# Tuning a nanobody against a SPOR domain-containing protein

A phenylalanine on a beta strand is the most distinctive residue at this site on the target, a SPOR domain-containing protein from a Pseudomonadota bacterium. Two arginines follow it along the strand, and nearby loops supply prolines and acidic side chains.

Target sequence: MTDTPLYIQAGAFGSEANAANLRGRLQGAGIEPIFVRRDEVDGRSLYRVRVGPIGSVAEFDRILEQLRALGIEDAQLAAN

Starting nanobody: EVQLVESGGGLVQAGGSLRLSCVASGIISSTSPMAWYRQPPGNERDWVATILPKKAFYADSVKGRFTVSRDNAKNTLYLQMNSLEPEDTATYYCWDASQNIWGQGTLVTVSS

Predicted complex (target, then binder):
Amino acid sequence: MTDTPLYIQAGAFGSEANAANLRGRLQGAGIEPIFVRRDEVDGRSLYRVRVGPIGSVAEFDRILEQLRALGIEDAQLAAN
Amino acid sequence: EVQLVESGGGLVQAGGSLRLSCVASGIISSTSPMAWYRQPPGNERDWVATILPKKAFYADSVKGRFTVSRDNAKNTLYLQMNSLEPEDTATYYCWDASQNIWGQGTLVTVSS
Repeated sequence: MTDTPLYIQAGAFGSEANAANLRGRLQGAGIEPIFVRRDEVDGRSLYRVRVGPIGSVAEFDRILEQLRALGIEDAQLAAN
Repeated sequence: EVQLVESGGGLVQAGGSLRLSCVASGIISSTSPMAWYRQPPGNERDWVATILPKKAFYADSVKGRFTVSRDNAKNTLYLQMNSLEPEDTATYYCWDASQNIWGQGTLVTVSS
């Protein structure tokens, strides 16, 4: 684990509503902390569902297993 | 549109203290992670501290000397910096994770 806190991207959507739906489902399953991050990519909004900040390897692994159990197998590590 | 504005930087002698403020011009989610970063002259931006509603994280280089705090009623993030050293000289930036926005930065210069 680095000195910089890490995040897991659980999904990304062009629609804020779709991102909020995923966040709500994951939050309801006990996954915290979770937020929707708004980015601009090529002039378009992209809404990323992020879990974090994550402070340990053990916490990172646990969250990945929770996401896999919910059918999210392509979660991505993000530095910010 | 939300903007973050830092203040409180300046010139201070080694061993001194400063408190930085970051005021948001609009609504920031109370559950969004917020953070301080710093960019030393001629170097990359380094992480300093991150705050959540119930927890704070610190880079090893500042742990025990710096304290991050948040006042949601004032829409303000703070960084209390104690026992400052010349290596703390940098432009300090405020960041909000949910909006992915940065402030303009405030310069802190620590002289020996």

Every structure and binding effect described here is computed, not measured. Numbering runs sequentially along each chain, with no antibody scheme. Both chains start with a Pro33 and a Pro53, so watch which is meant.

## Trial 1: Phe57 to Ala

With Phe57 to Ala in place, predicted binding stays level. This CDR2 ring rests against target Pro53, while alanine makes no lasting contact, so the interaction seems to contribute little at this stage. The starting design remains the current lead.

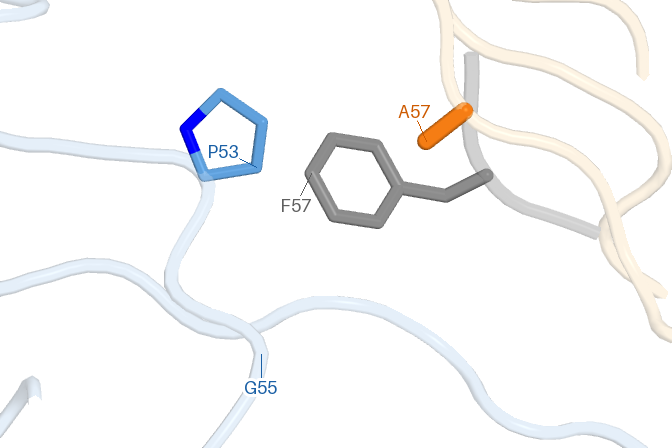
Phe57 to Ala near target Pro53 and Gly55, with the old side chain gray, the new one orange and target residues blue. Here and below, any dashes link polar atoms that lie close in one sampled model; the description keeps to bonds found in a majority of the models.

## Trial 2: Trp95 to Phe, Ser98 to Leu, Asn100 to His

Introducing Trp95 to Phe, Ser98 to Leu and Asn100 to His is predicted to lower binding sharply. In the lead's CDR3, Trp95 lies against target Asn80, Ser98 pairs backbones with target Arg38, and Asn100 hydrogen-bonds to target Arg37 and Asp39. The variant has no reliable pose and is dropped, with no single mutation identifiable as the cause.

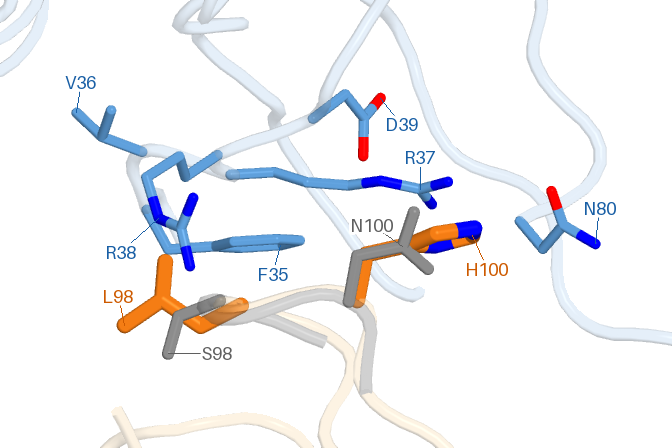
Asn100 to His and Ser98 to Leu, overlaid on the earlier pose beside target Arg37, Arg38 and Asp39.

## Trial 3: Ala97 to Val

Computed affinity following Ala97 to Val turns out far lower. This CDR3 alanine sets its methyl group against target Phe35, and with valine the complex cannot be placed confidently. There may be too little room for a branched side chain. Alanine stays.

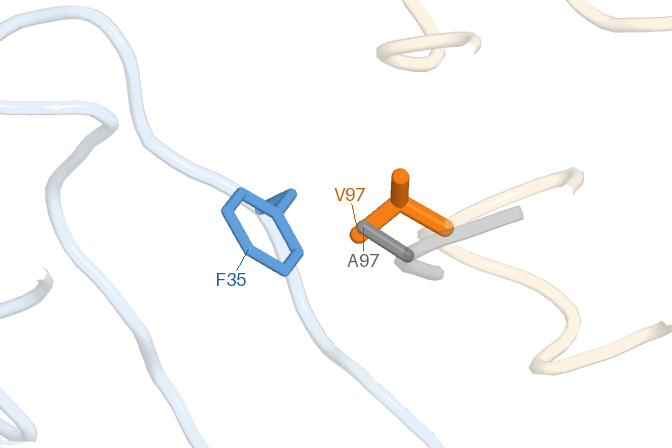
Ala97 to Val beside target Phe35.

## Trial 4: Phe57 to Trp

With Phe57 to Trp in place, modelled binding is about the same as for the current lead. The larger ring covers target Pro53 as phenylalanine does. Since neither shrinking nor enlarging it matters much, this position looks permissive. The lead is unchanged.

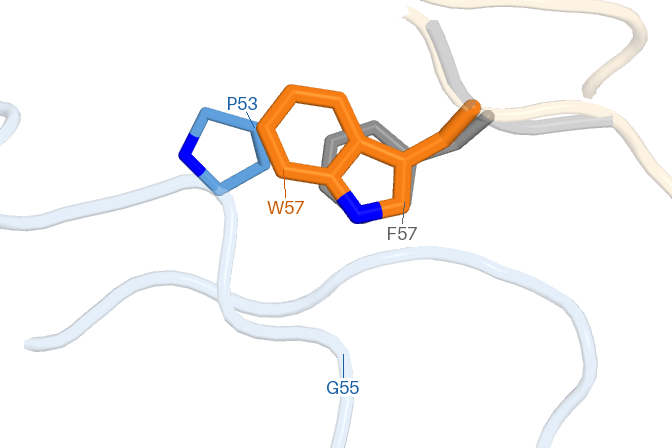
Phe57 to Trp near target Pro53 and Gly55.

## Trial 5: Pro33 to Leu, Leu52 to Gly

Putting Pro33 to Leu and Leu52 to Gly on the binder greatly decreases predicted affinity. Binder Pro33, in CDR1, meets target Phe35, while Leu52, in CDR2, spans target Pro33 and Pro53. The variant yields no dependable pose and is set aside. Crowding at one position or lost hydrophobic surface at the other could be responsible.

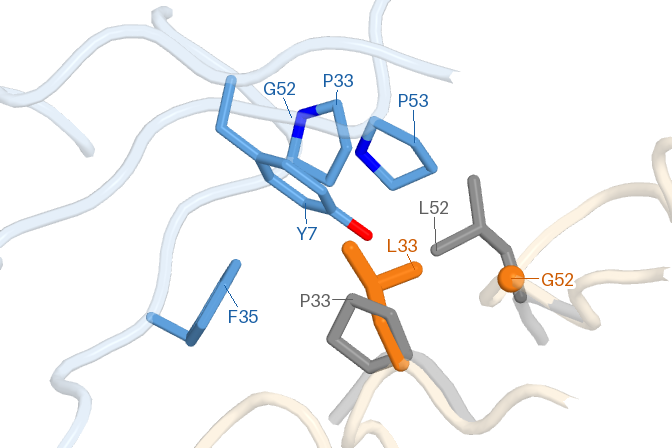
Binder Pro33 to Leu and Leu52 to Gly, overlaid on the earlier pose with target Pro33, Phe35 and Pro53.

## Trial 6: Leu52 to Pro

With Leu52 to Pro in place, predicted binding rises, making this the current lead. Proline keeps the contacts with target Pro33 and Pro53. Elsewhere, binder Lys54 gains a salt bridge to target Glu32 and binder Ser98 a hydrogen bond to the backbone of target Val36, while binder Asn100 loses its bond to target Asp39. Proline's restricted backbone may hold CDR2 in a more suitable shape.

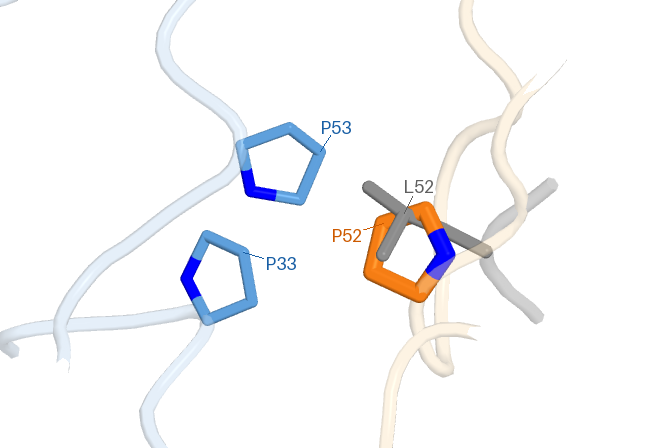
Leu52 to Pro against target Pro33 and Pro53.

## Trial 7: Thr50 to Phe, Trp95 to Tyr, Ser98 to Asn

Introducing Thr50 to Phe, Trp95 to Tyr and Ser98 to Asn is expected to lower binding severely. In the lead, Thr50 of CDR2 touches target Pro53, Trp95 meets target Asn80, and Ser98 bonds to the target backbone at Val36 and Arg38. Phenylalanine may be too bulky for threonine's space, but with three mutations and no trustworthy pose, that is a guess. None is kept.

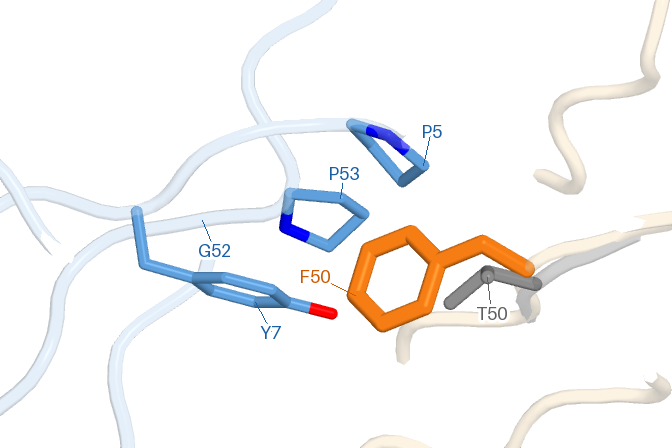
Thr50 to Phe, overlaid on the earlier pose near target Pro5, Tyr7 and Pro53.

## Trial 8: Pro52 to Tyr, Pro53 to Arg, Ser98 to Glu

Computed affinity following binder Pro52 to Tyr, Pro53 to Arg and Ser98 to Glu turns out higher, and all three join the lead. Tyr52 gives up target Pro53, keeps target Pro33, and both leans on and hydrogen-bonds to target Glu32. Binder Pro53 only grazes target Pro33, whereas Arg53 forms a salt bridge with Glu32, replacing the one from binder Lys54. Glu98 retains the backbone pairing with target Arg38 but loses serine's bond to target Val36.

The pose also shifts. Binder Phe57, Ala59 and Asp60 pick up target Pro33, Asp3 and Met1, respectively, while binder Pro33 leaves target Pro53 and binder Trp47 leaves target Thr4. Offering the acidic Glu32 both a hydroxyl and a positive charge plausibly helps, though no mutation is tested alone.

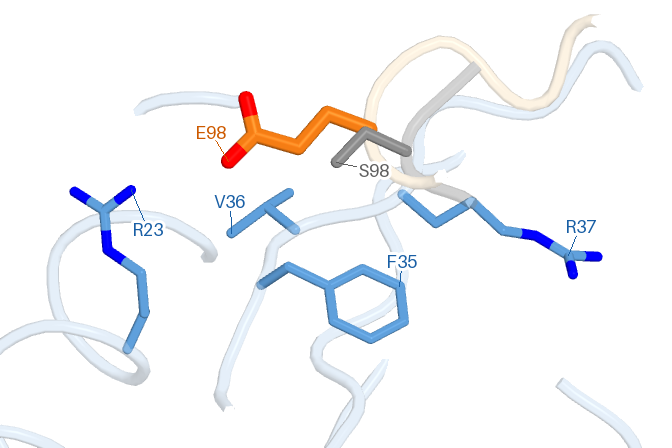
Ser98 to Glu near target Arg23, Phe35, Val36 and Arg37.

## Trial 9: Phe57 to Met, Trp95 to Ile

With Phe57 to Met and Trp95 to Ile in place, predicted binding falls steeply. The lead's Phe57 now covers target Pro33 and Pro53, and Trp95 still meets target Asn80. Removing both rings leaves no convincing pose, so both are retained. The earlier tolerance at 57 casts suspicion on 95, although that tolerance predates the shift in pose.

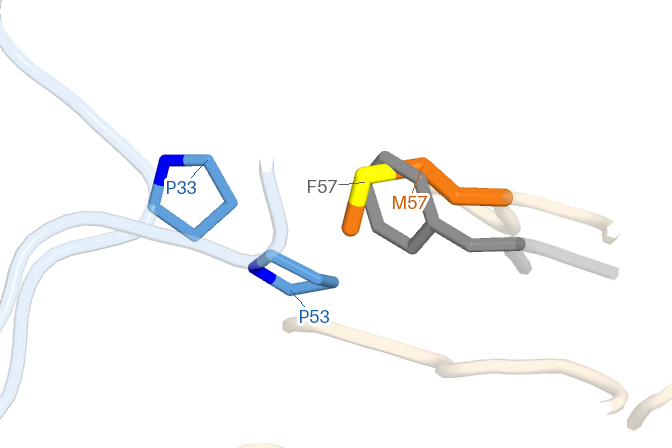
Phe57 to Met beside target Pro33 and Pro53.

## Trial 10: Ala97 to Pro

Introducing Ala97 to Pro is predicted to lower binding greatly, so alanine stays. Proline still touches target Phe35. Binder Tyr52 even gains a hydrogen bond to target Gln27, and binder Glu98 gains a salt bridge to target Arg23 and contact with Phe35, while binder Asp60 loses target Met1. These contacts don't explain the drop; proline's rigidity or missing amide hydrogen might.

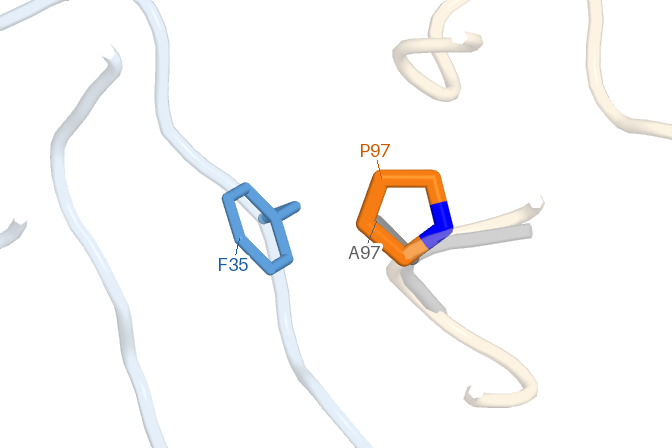
Ala97 to Pro beside target Phe35.

## Trial 11: Tyr52 to Asp

Modelled affinity following Tyr52 to Asp turns out far lower. Tyrosine lies across target Glu32 and Pro33 and hydrogen-bonds to the glutamate, whereas aspartate gives no reliable pose. Losing the ring and placing one acid near another are both likely costs. Tyrosine is kept.

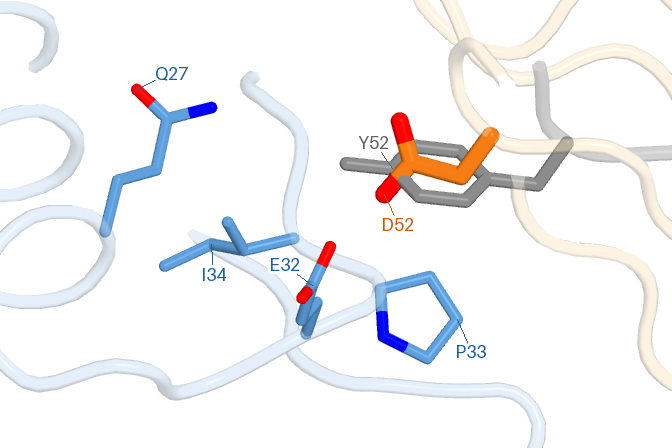
Tyr52 to Asp near target Gln27, Glu32 and Pro33.

## Trial 12: Tyr58 to Leu, Asn100 to Asp

With Tyr58 to Leu and Asn100 to Asp in place, predicted binding is stronger than for the current lead, and both are carried forward. Position 58 in CDR2 makes no consistent target contact with either side chain. Binder Asn100 rests on target Arg37 and, in this lead, again hydrogen-bonds to target Asp39. Asp100 keeps the packing and trades that bond for a salt bridge with Arg37, which also gains a hydrogen bond to the backbone of binder Ala97. Charge pairing is an attractive explanation, but an indirect effect of Leu58 cannot be excluded.

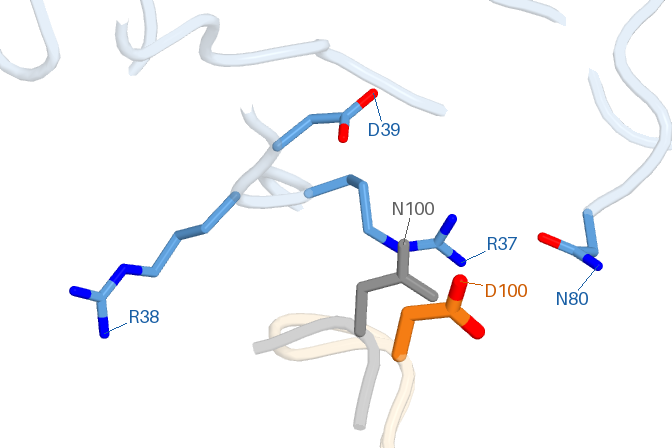
Asn100 to Asp near target Arg37, Arg38, Asp39 and Asn80.

## Trial 13: Leu58 to Trp, Ala97 to Pro, Gln99 to Arg

For the binder carrying Leu58 to Trp, Ala97 to Pro and Gln99 to Arg, computed affinity is greatly decreased. Trp58 just reaches target Met1, Pro97 preserves alanine's contacts with target Phe35 and Arg37, and binder Glu98 adds contact with Phe35. In CDR3, Gln99 only brushes target Arg38, but Arg99 brings a like charge close to it. Repulsion may compound the cost already seen for proline. The lead stands.

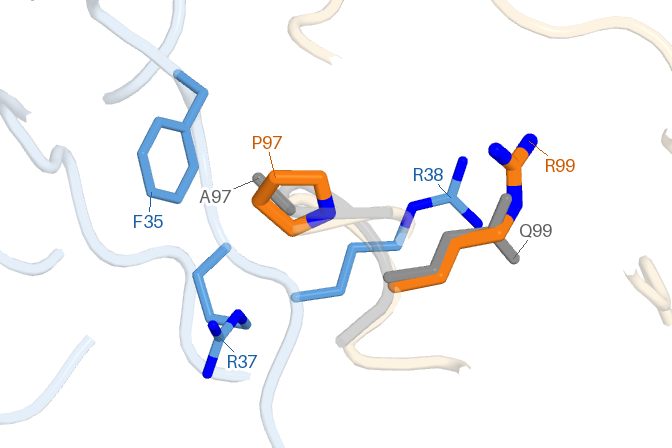
Ala97 to Pro and Gln99 to Arg near target Phe35, Arg37 and Arg38.

## Trial 14: Pro33 to Met

With binder Pro33 to Met in place, predicted binding falls a long way. Proline contacts target Phe35, and methionine reaches target Pro33 and Pro53 as well, so the contacts alone don't account for the loss. CDR1 may depend on proline's compact, rigid ring, which is retained.

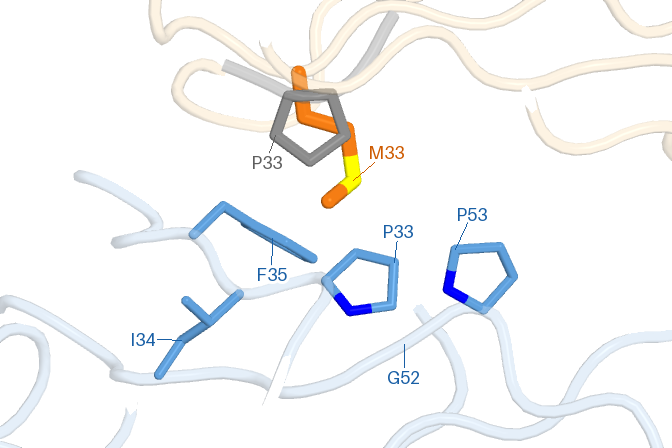
Binder Pro33 to Met among target Pro33, Phe35 and Pro53.

## Trial 15: Ser32 to Asn, Ala97 to Pro, Gln99 to Arg

Introducing Ser32 to Asn, Ala97 to Pro and Gln99 to Arg is expected to lower binding, and the lead stays. Position 32 in CDR1 has no steady partner before or after, though binder Pro33 gains contact with target Pro33. Again Pro97 keeps alanine's contacts and Arg99 approaches the positive target Arg38. The loss is milder than in trial 13, but the variants differ at both 32 and 58, so the reason is unclear.

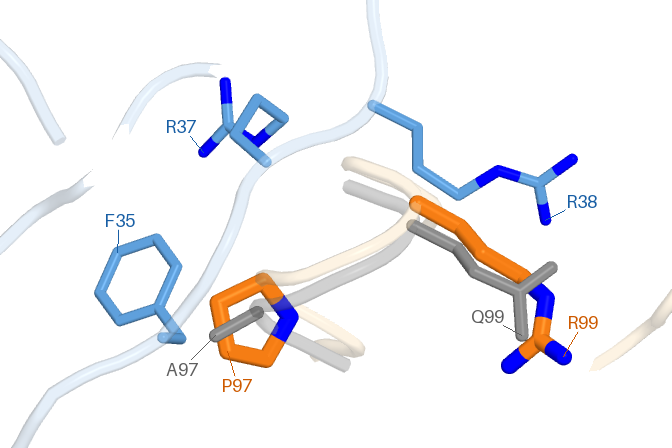
Ala97 to Pro and Gln99 to Arg beside target Phe35, Arg37 and Arg38.

## Trial 16: Tyr52 to Val, Ala97 to Ile, Glu98 to Ser

Predicted affinity following Tyr52 to Val, Ala97 to Ile and Glu98 to Ser turns out far lower. In the lead, Tyr52 covers target Glu32 and Pro33, Ala97 meets target Phe35 and Arg37, and Glu98 pairs backbones with target Arg38. The variant cannot be placed reliably and is discarded. Isoleucine at 97 recalls the branched valine of trial 3, though the other mutations may contribute.

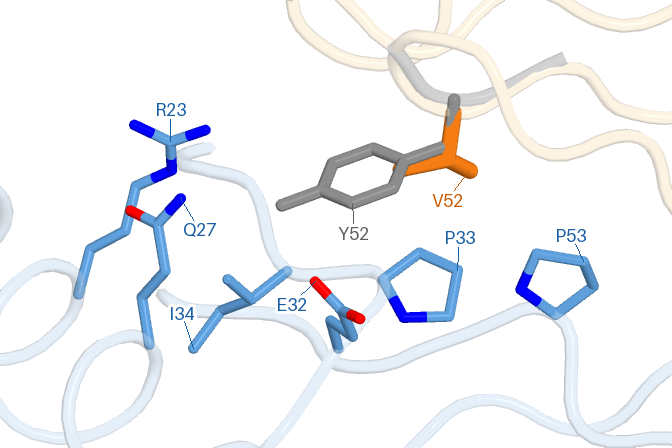
Tyr52 to Val, overlaid on the earlier pose near target Glu32, Pro33 and Pro53.

## The resulting design

The best design comes from trial 12 and is predicted to bind far better than the start. It carries Leu52 to Tyr, Pro53 to Arg, Tyr58 to Leu, Ser98 to Glu and Asn100 to Asp, and its interface is modelled with confidence.

Final sequence: EVQLVESGGGLVQAGGSLRLSCVASGIISSTSPMAWYRQPPGNERDWVATIYRKKAFLADSVKGRFTVSRDNAKNTLYLQMNSLEPEDTATYYCWDAEQDIWGQGTLVTVSS

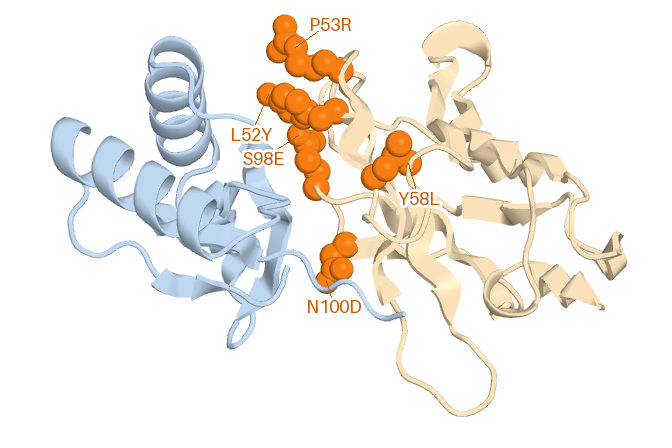
The final complex, with the target pale blue, the binder pale orange and side chains that differ from the start as orange spheres.

## What this target wants

Around target Phe35, the predictions favor compact binder residues: proline at 33 and alanine at 97. Further along the strand, they favor backbone pairing between binder 98 and target Arg38, and probably an acid at 100 facing target Arg37.

Target Pro33 and Pro53 offer a nonpolar surface, covered by binder Trp47, Thr50, Tyr52 and Phe57, with 57 tolerant in the starting design. Binder Trp47 and Ser61 also hydrogen-bond to target Asp3. Tyr52 and Arg53 appear to suit target Glu32, although only tyrosine's packing persists in the final model.

The predictions argue against methionine at binder 33, aspartate at 52, and branching or proline at 97. Arginine at 99 and replacements for Trp95 also look risky, but those appear only alongside other mutations.